# Mutating a helical minibinder against a peptidase C39 domain

The starting design was an 88-residue minibinder that laid its second and third helices against a peptidase C39 domain-containing protein from Eubacteriales. Structures and outcomes were all computed rather than measured, so every statement about binding is a prediction from a modeled interface.

Target sequence: MQWDKRWGYKMYGDDVAGLTACGPVCLSMVSVYLLQDTKYSPDYMIDWAKKNGYCVKGHGSLWTLISEGGKKLGLDATEIPLDEQRIINNLEVGNPIICIMGPGAFTSTGHFIVLTGYENGKIKINDPNSYSNSEKEWEYDDIYDQINNLWVLRQQ

Starting binder: GDDDDDDDDDDEEDEEIKEQLYIAINALRYDADNGEFKSLEDLQESLSRTGNFIDHLAEDLSDEDAAEIMRLFYEAAREARRKYRERQ

The predicted pose of the binder on its target:
């Protein structure tokens, strides 16, 4: 199953208010992919996340949006340690990884992205706030020290 | 208007919560400074536990205070990782 970079960008664009919605948009991308059901649109997931108390105005989403929220949606959402080979192994078998990033290439504060694949020694990502970041191929060494936490998501 | 009671309690609880969160962030910085992380997995586990702790308590703060605390945490996390790498 292929990831469509247009899904993240088309749904959200480059709005600064997207910092508060990047978590739900990442979960939307992963849920549509894993559950194969487009009802999990960004708009649906944003409202769902607010209703369930996962949003902090001015910051964005709590990390429990991914772990607790993913499980409520019927996904396996497992926090994993930061390890290059474990990340690669999951991406190669089709398990996406949601990361909460700290300051660096993606954000000055905090920002959720999705790792979607590994190809030719490079990591593929969907960044809900940046089409250009989503088109790039990334070296692990360019991103790993910006990852504050990460969760593998799988269909149960 | 019928809700006069919330302001006093919220102010005291917010300051106690912020103090706990600053302590947690500073503990992370201290551990990084003193080489307490024996592997990337140890560091990552500390980052994830601290971040989860901050996220749970931050929901009891104003959004402005919560956002600032998370910014400080993200900066501490980056510095902890840098110091870990320098010790390798």
């Amino acid at each position: 199953m292929q990831w469509d970079k247009r899904w993240g960008y088309k749904m959200y664009g480059d709005d600064v208010a997207g910092l508060t919605a990047c978590g739900p948009v990442c979960l939307s991308m992963v849920s549509v992919y894993l559950l194969q059901d487009t009802k999990y649109s960004p708009d649906y997931m944003i409202d769902w996340a607010k209703k369930n108390g996962y949003c902090v105005k001015g910051h964005g989403s709590l990390w429990t949006l991914i772990s607790e929220g993913g499980k409520k949606l019927g996904l396996d959402a497992t926090e994993i340690p930061l390890d290059e080979q474990r990340i690669i192994n999951n991406l190669e078998v089709g398990n996406p990884i949601i990361c909460i990033m700290g300051p660096g290439a993606f954000t000055s504060t905090g920002h959720f992205i999705v790792l979607t694949g590994y190809e030719n020694g490079k990591i593929k990502i969907n960044d809900p706030n940046s089409y250009s970041n989503s088109e790039k191929e990334w070296e692990y060494d360019d991103i790993y020290d910006q990852i504050n936490n990460l969760w593998v998501l799988r269909q149960q | 208007g019928d809700d006069d009671d919330d302001d006093d309690d919220d102010d005291e609880e917010d300051e106690e919560i912020k103090e706990q969160l600053y302590i947690a962030i500073n503990a992370l910085r201290y551990d990084a400074d003193n080489g307490e992380f024996k592997s990337l997995e140890d560091l990552q586990e500390s980052l994830s536990r601290t971040g989860n702790f901050i996220d749970h308590l931050a929901e009891d703060l104003s959004d402005e205070d919560a956002a600032e605390i998370m910014r400080l945490f993200y900066e501490a996390a980056r510095e902890a990782r840098r110091k870990y790498r320098e010790r390798q």

Helix 2 ran from the target's Leu82 and Asn149 across to Leu62 and Trp63. Helix 3 covered the target loop bearing Val56 and His59 and reached as far as Ile147. Each mutant was made from, and compared with, the best design so far, called the reference.

## Tyrosine 74 to glutamate

The binder's Tyr74, in helix 3, rested against the target's His59 and Ile100. With glutamate there, predicted recognition of the target was far poorer than in the reference. The complex could not be modeled reliably. Presumably a charged carboxylate was a poor substitute for a ring covering that partly nonpolar surface.

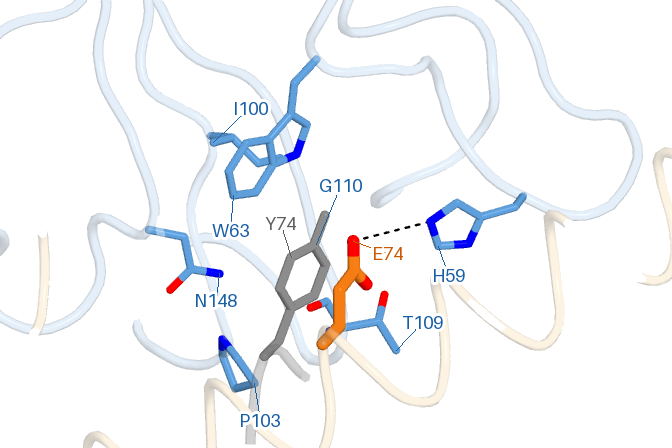
Tyrosine 74 (gray) to glutamate (orange), with target residues including His59, Trp63 and Ile100 in blue. Only one of the repeated predictions is pictured each time, with dashes for its possible hydrogen bonds; the discussion ignores those that don't recur across predictions.

## Alanine 67 to isoleucine

Ala67, in the binder's helix 3, only grazed the target's His59. The computed verdict on isoleucine was a large loss. No dependable binding arrangement emerged, perhaps because a branched side chain needed more room than the target loop allowed.

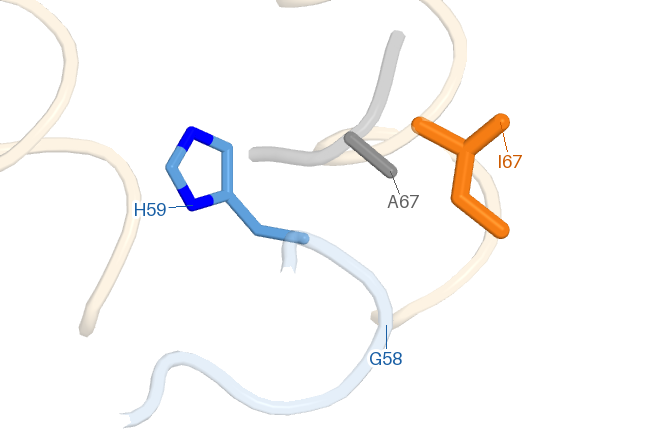
Alanine 67 to isoleucine beside the target's Gly58 and His59.

## Glutamine 44 to methionine

The binder's Gln44, in helix 2, touched the target's Leu82 and hydrogen bonded to Asn149 and the Asn148 backbone. The methionine mutant was expected to bind more weakly than the reference. Its placement on the target was uncertain, so no contacts could explain the drop.

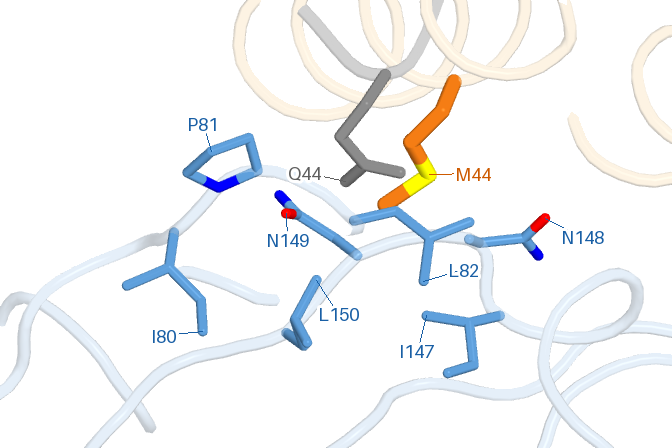
Glutamine 44 to methionine near the target's Leu82, Asn148 and Asn149.

## Aspartate 55 to tyrosine

In helix 2, the binder's Asp55 lay against the target's Leu62 and Trp63 and hydrogen bonded to the Trp63 backbone. Carrying tyrosine, the modeled complex appeared far less stable than the reference. There was no trustworthy pose to inspect, but a large ring probably did not fit so near the target's main chain.

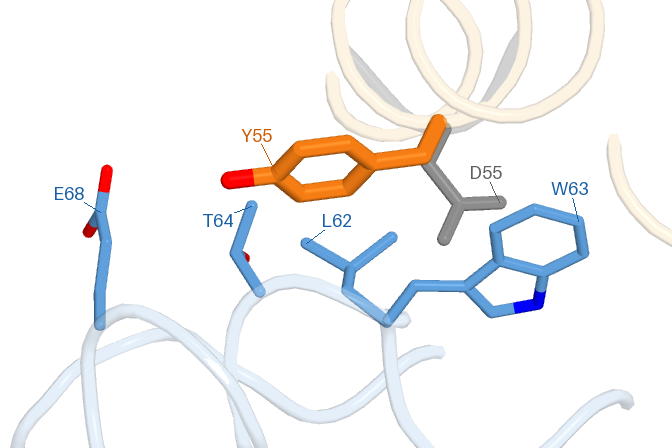
Aspartate 55 to tyrosine, with the mutant overlaid on the earlier pose, near the target's Leu62, Trp63 and Thr64.

## Glutamine 44 to leucine

This mutation again replaced the binder glutamine that met the target's Leu82, Asn148 and Asn149. Leucine left predicted binding about unchanged, and the reference stayed. Leu44 kept the Leu82 contact without the hydrogen bonds, while the binder's Asp55 gained a bond to the target's Thr64. Glutamine's bonds therefore seemed dispensable, and their loss alone would not account for the methionine result.

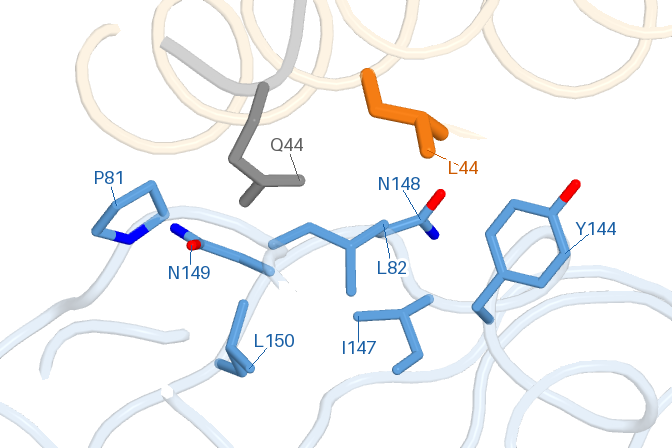
Glutamine 44 to leucine beside the target's Leu82, Asn148 and Asn149.

## Glutamate 59 to glutamine

The binder's Glu59, in helix 2, made only glancing contact with the target's Leu62. With glutamine, predicted recognition was greatly improved, and this mutant became the reference. Gln59 settled against Leu62. Elsewhere, the binder's Arg81 reached the target's Gln146, and its Ser48 lost a hydrogen bond to the target's Glu79. A neutral amide is probably easier to place against leucine than a carboxylate, and it may also have eased repulsion from the target's nearby Glu68.

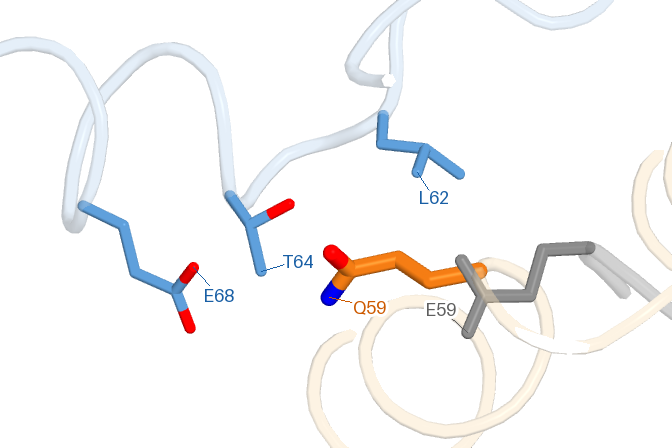
Glutamate 59 to glutamine near the target's Leu62, Thr64 and Glu68.

## Aspartate 55 to glutamate

The binder's Asp55 still sat against the target's Leu62 and Trp63, bonded to the latter's backbone. Glutamate came out as a large predicted loss. Yet Glu55 kept those contacts, the binder's Ser48 regained the target's Glu79, and its Tyr74 touched the target's Thr109. The contacts did not explain the result, though with tyrosine it suggested that this position disfavors anything longer than aspartate.

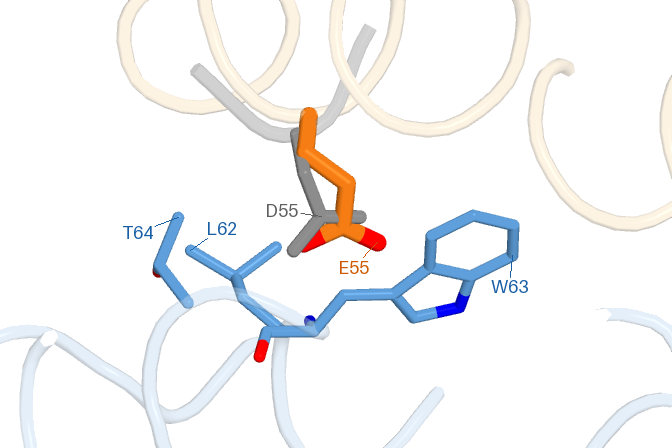
Aspartate 55 to glutamate beside the target's Leu62, Trp63 and Thr64.

## Arginine 85 to glutamine

Near the end of helix 3, the binder's Arg85 formed a salt bridge with the target's Asp145. The glutamine mutant was predicted to bind much more weakly than the reference. Gln85 made no lasting contact with the target, likely because it lacked both the reach and the positive charge to pair with the aspartate.

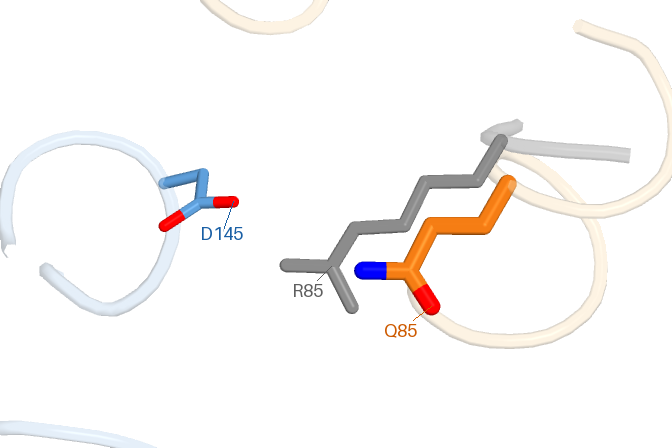
Arginine 85 to glutamine opposite the target's Asp145.

## Methionine 70 to leucine

The binder's Met70, in helix 3, leaned on the target's His59. Carrying leucine, the modeled complex appeared more stable, so this mutation joined Gln59 in the reference. Leu70 touched the target's Val56 and Leu62 as well as His59. The binder's His56 and Gln59 also met the target's Thr64, and its Ala67 met Gly58. Branched leucine seemed to fill this largely hydrophobic patch better than flexible methionine.

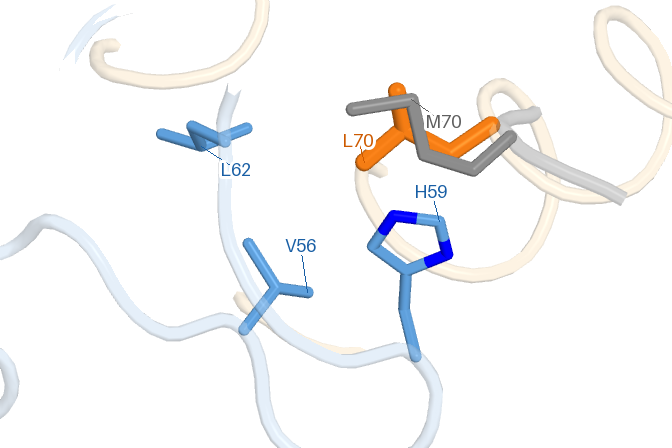
Methionine 70 to leucine among the target's Val56, His59 and Leu62.

## Alanine 77 to isoleucine

Ala77, in the binder's helix 3, had no consistent partner on the target. Isoleucine rendered the binder less potent in the prediction. Ile77 and the binder's Leu47 both reached the target's Asn148, and its Arg78 bonded to the target's Ser108 backbone. The binder's Ser48 traded contact with Asn149 for a bond to Glu79. The added contacts did not pay off, possibly because hydrophobic bulk crowded the polar Asn148.

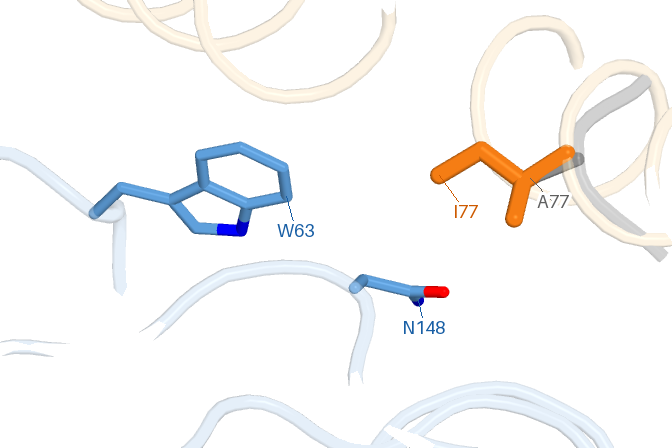
Alanine 77 to isoleucine near the target's Trp63 and Asn148.

## Aspartate 55 to asparagine

Here the mutation again fell on the binder aspartate touching the target's Leu62 and Trp63 and bonding to the Trp63 backbone. With asparagine, predicted recognition improved, and the mutation was carried forward alongside Gln59 and Leu70. Asn55 preserved those contacts. The binder's Asn52 gained a hydrogen bond to the target's Asn149, while its His56 let go of Thr64. Unlike tyrosine or glutamate, asparagine matches aspartate in size, so it likely kept the fit while removing a charge beside nonpolar side chains.

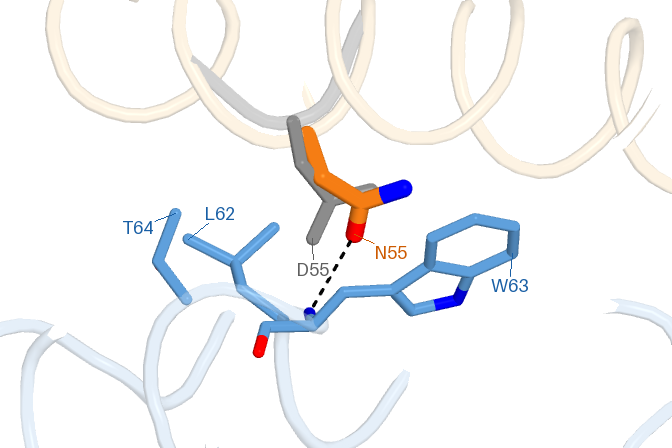
Aspartate 55 to asparagine beside the target's Leu62, Trp63 and Thr64.

## Glutamate 41 to threonine

In the reference, the binder's Glu41, in helix 2, merely brushed the target's Leu82 and Tyr144. The computed verdict on threonine was neutral, and it was not kept. Thr41 had no persistent target contact, and the binder's Arg85 lost a bond to the target's Asp145 backbone. Position 41 apparently contributed little.

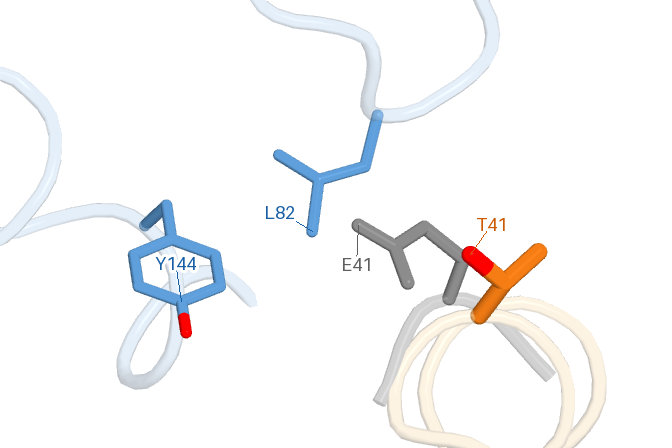
Glutamate 41 to threonine near the target's Leu82 and Tyr144.

## Asparagine 52 to glutamine

The binder's Asn52, in helix 2, hydrogen bonded to the target's Glu79 and Asn149. The glutamine mutant was expected to bind far more weakly than the reference. Gln52 bonded to the target's Glu68 instead. The binder's Ser48 also lost the target's Asn149, and its Arg85 lost the Asp145 backbone bond. The extra methylene probably put the amide out of register with its former partners.

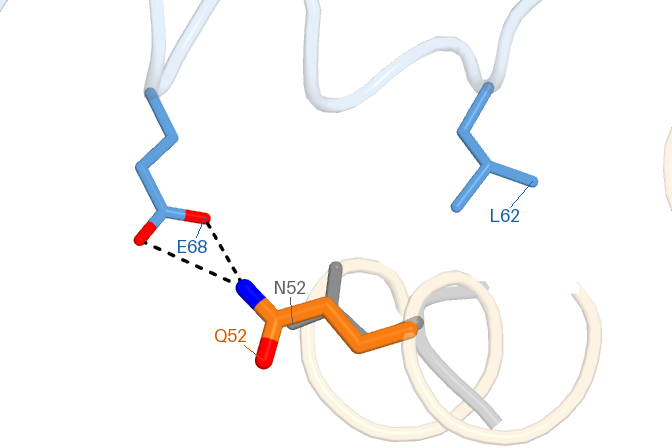
Asparagine 52 to glutamine, with the old binder overlaid on the new pose, near the target's Leu62 and Glu68.

## Aspartate 63 to asparagine

Early in helix 3, the binder's Asp63 lay against the target's Val56 and Lys57. Carrying asparagine, the modeled complex appeared about as stable as the reference, which was retained. Asn63 kept both contacts and added a hydrogen bond to the Lys57 backbone. That gain may have been offset by giving up a negative charge near the lysine.

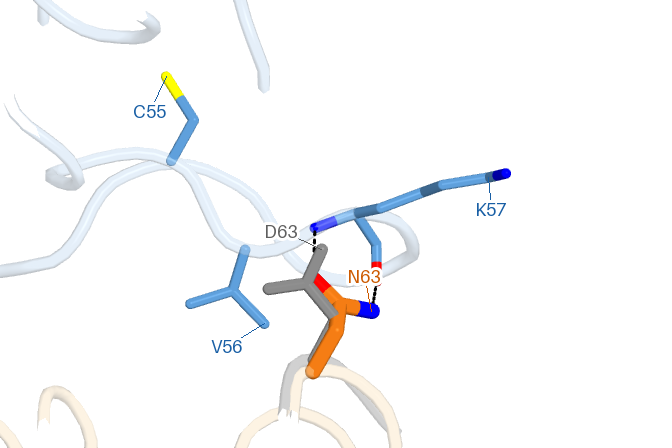
Aspartate 63 to asparagine beside the target's Cys55, Val56 and Lys57.

## Leucine 47 to phenylalanine

The binder's Leu47, in helix 2, just skimmed the target's Trp63 and Asn148. Phenylalanine made the binder neither more nor less potent in the prediction, and was not adopted. Phe47 pressed against Asn148. The binder's Gln44 gained bonds to the target's Asn149 and Leu82 backbone, and its Ser48 bonded to Glu79, but Ser48 and Asn52 both lost Asn149. These gains and losses seemed to cancel.

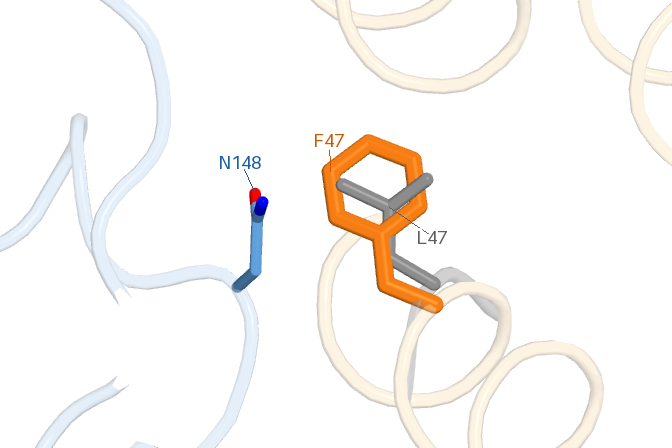
Leucine 47 to phenylalanine beside the target's Asn148.

## What this target wants from a binder

The best design combined glutamate 59 to glutamine, methionine 70 to leucine and aspartate 55 to asparagine. It was predicted to bind far better than the start, through a confidently modeled interface.

Final binder: GDDDDDDDDDDEEDEEIKEQLYIAINALRYDADNGEFKSLEDLQESLSRTGNFINHLAQDLSDEDAAEILRLFYEAAREARRKYRERQ

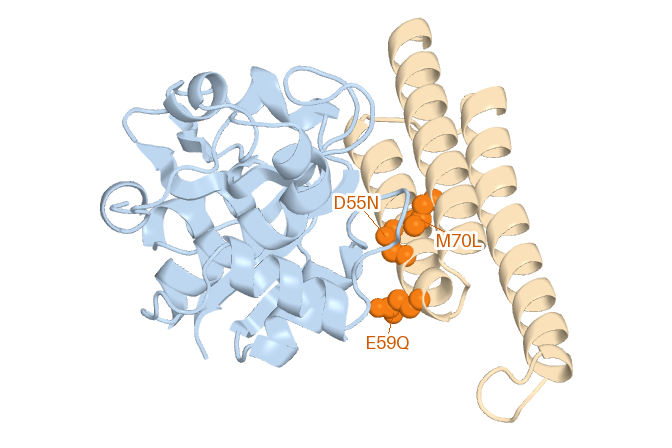
The final complex, with the target in pale blue, the binder in pale orange and the mutated side chains as orange spheres.

Around the target's Val56, His59, Leu62 and Trp63, the predictions favor hydrophobic and aromatic binder residues: leucine at 70 and tyrosine at 74, supported by the unmutated Phe73. Beside that patch they favor neutral amides over acids, with asparagine at binder position 55 and glutamine at 59.

The polar contacts appear to need matched length and charge. The predictions favor asparagine at binder position 52 for the target's Glu79 and Asn149, and arginine at 85 for Asp145. The binder's Arg81 also bonded to that region, though it was never varied.

Binder positions 41, 47 and 63 tolerated the mutations tried, and 44 accepted leucine but not methionine. The predictions argue against longer side chains at 52 and 55, isoleucine in place of alanine at 67 and 77, and glutamate at 74.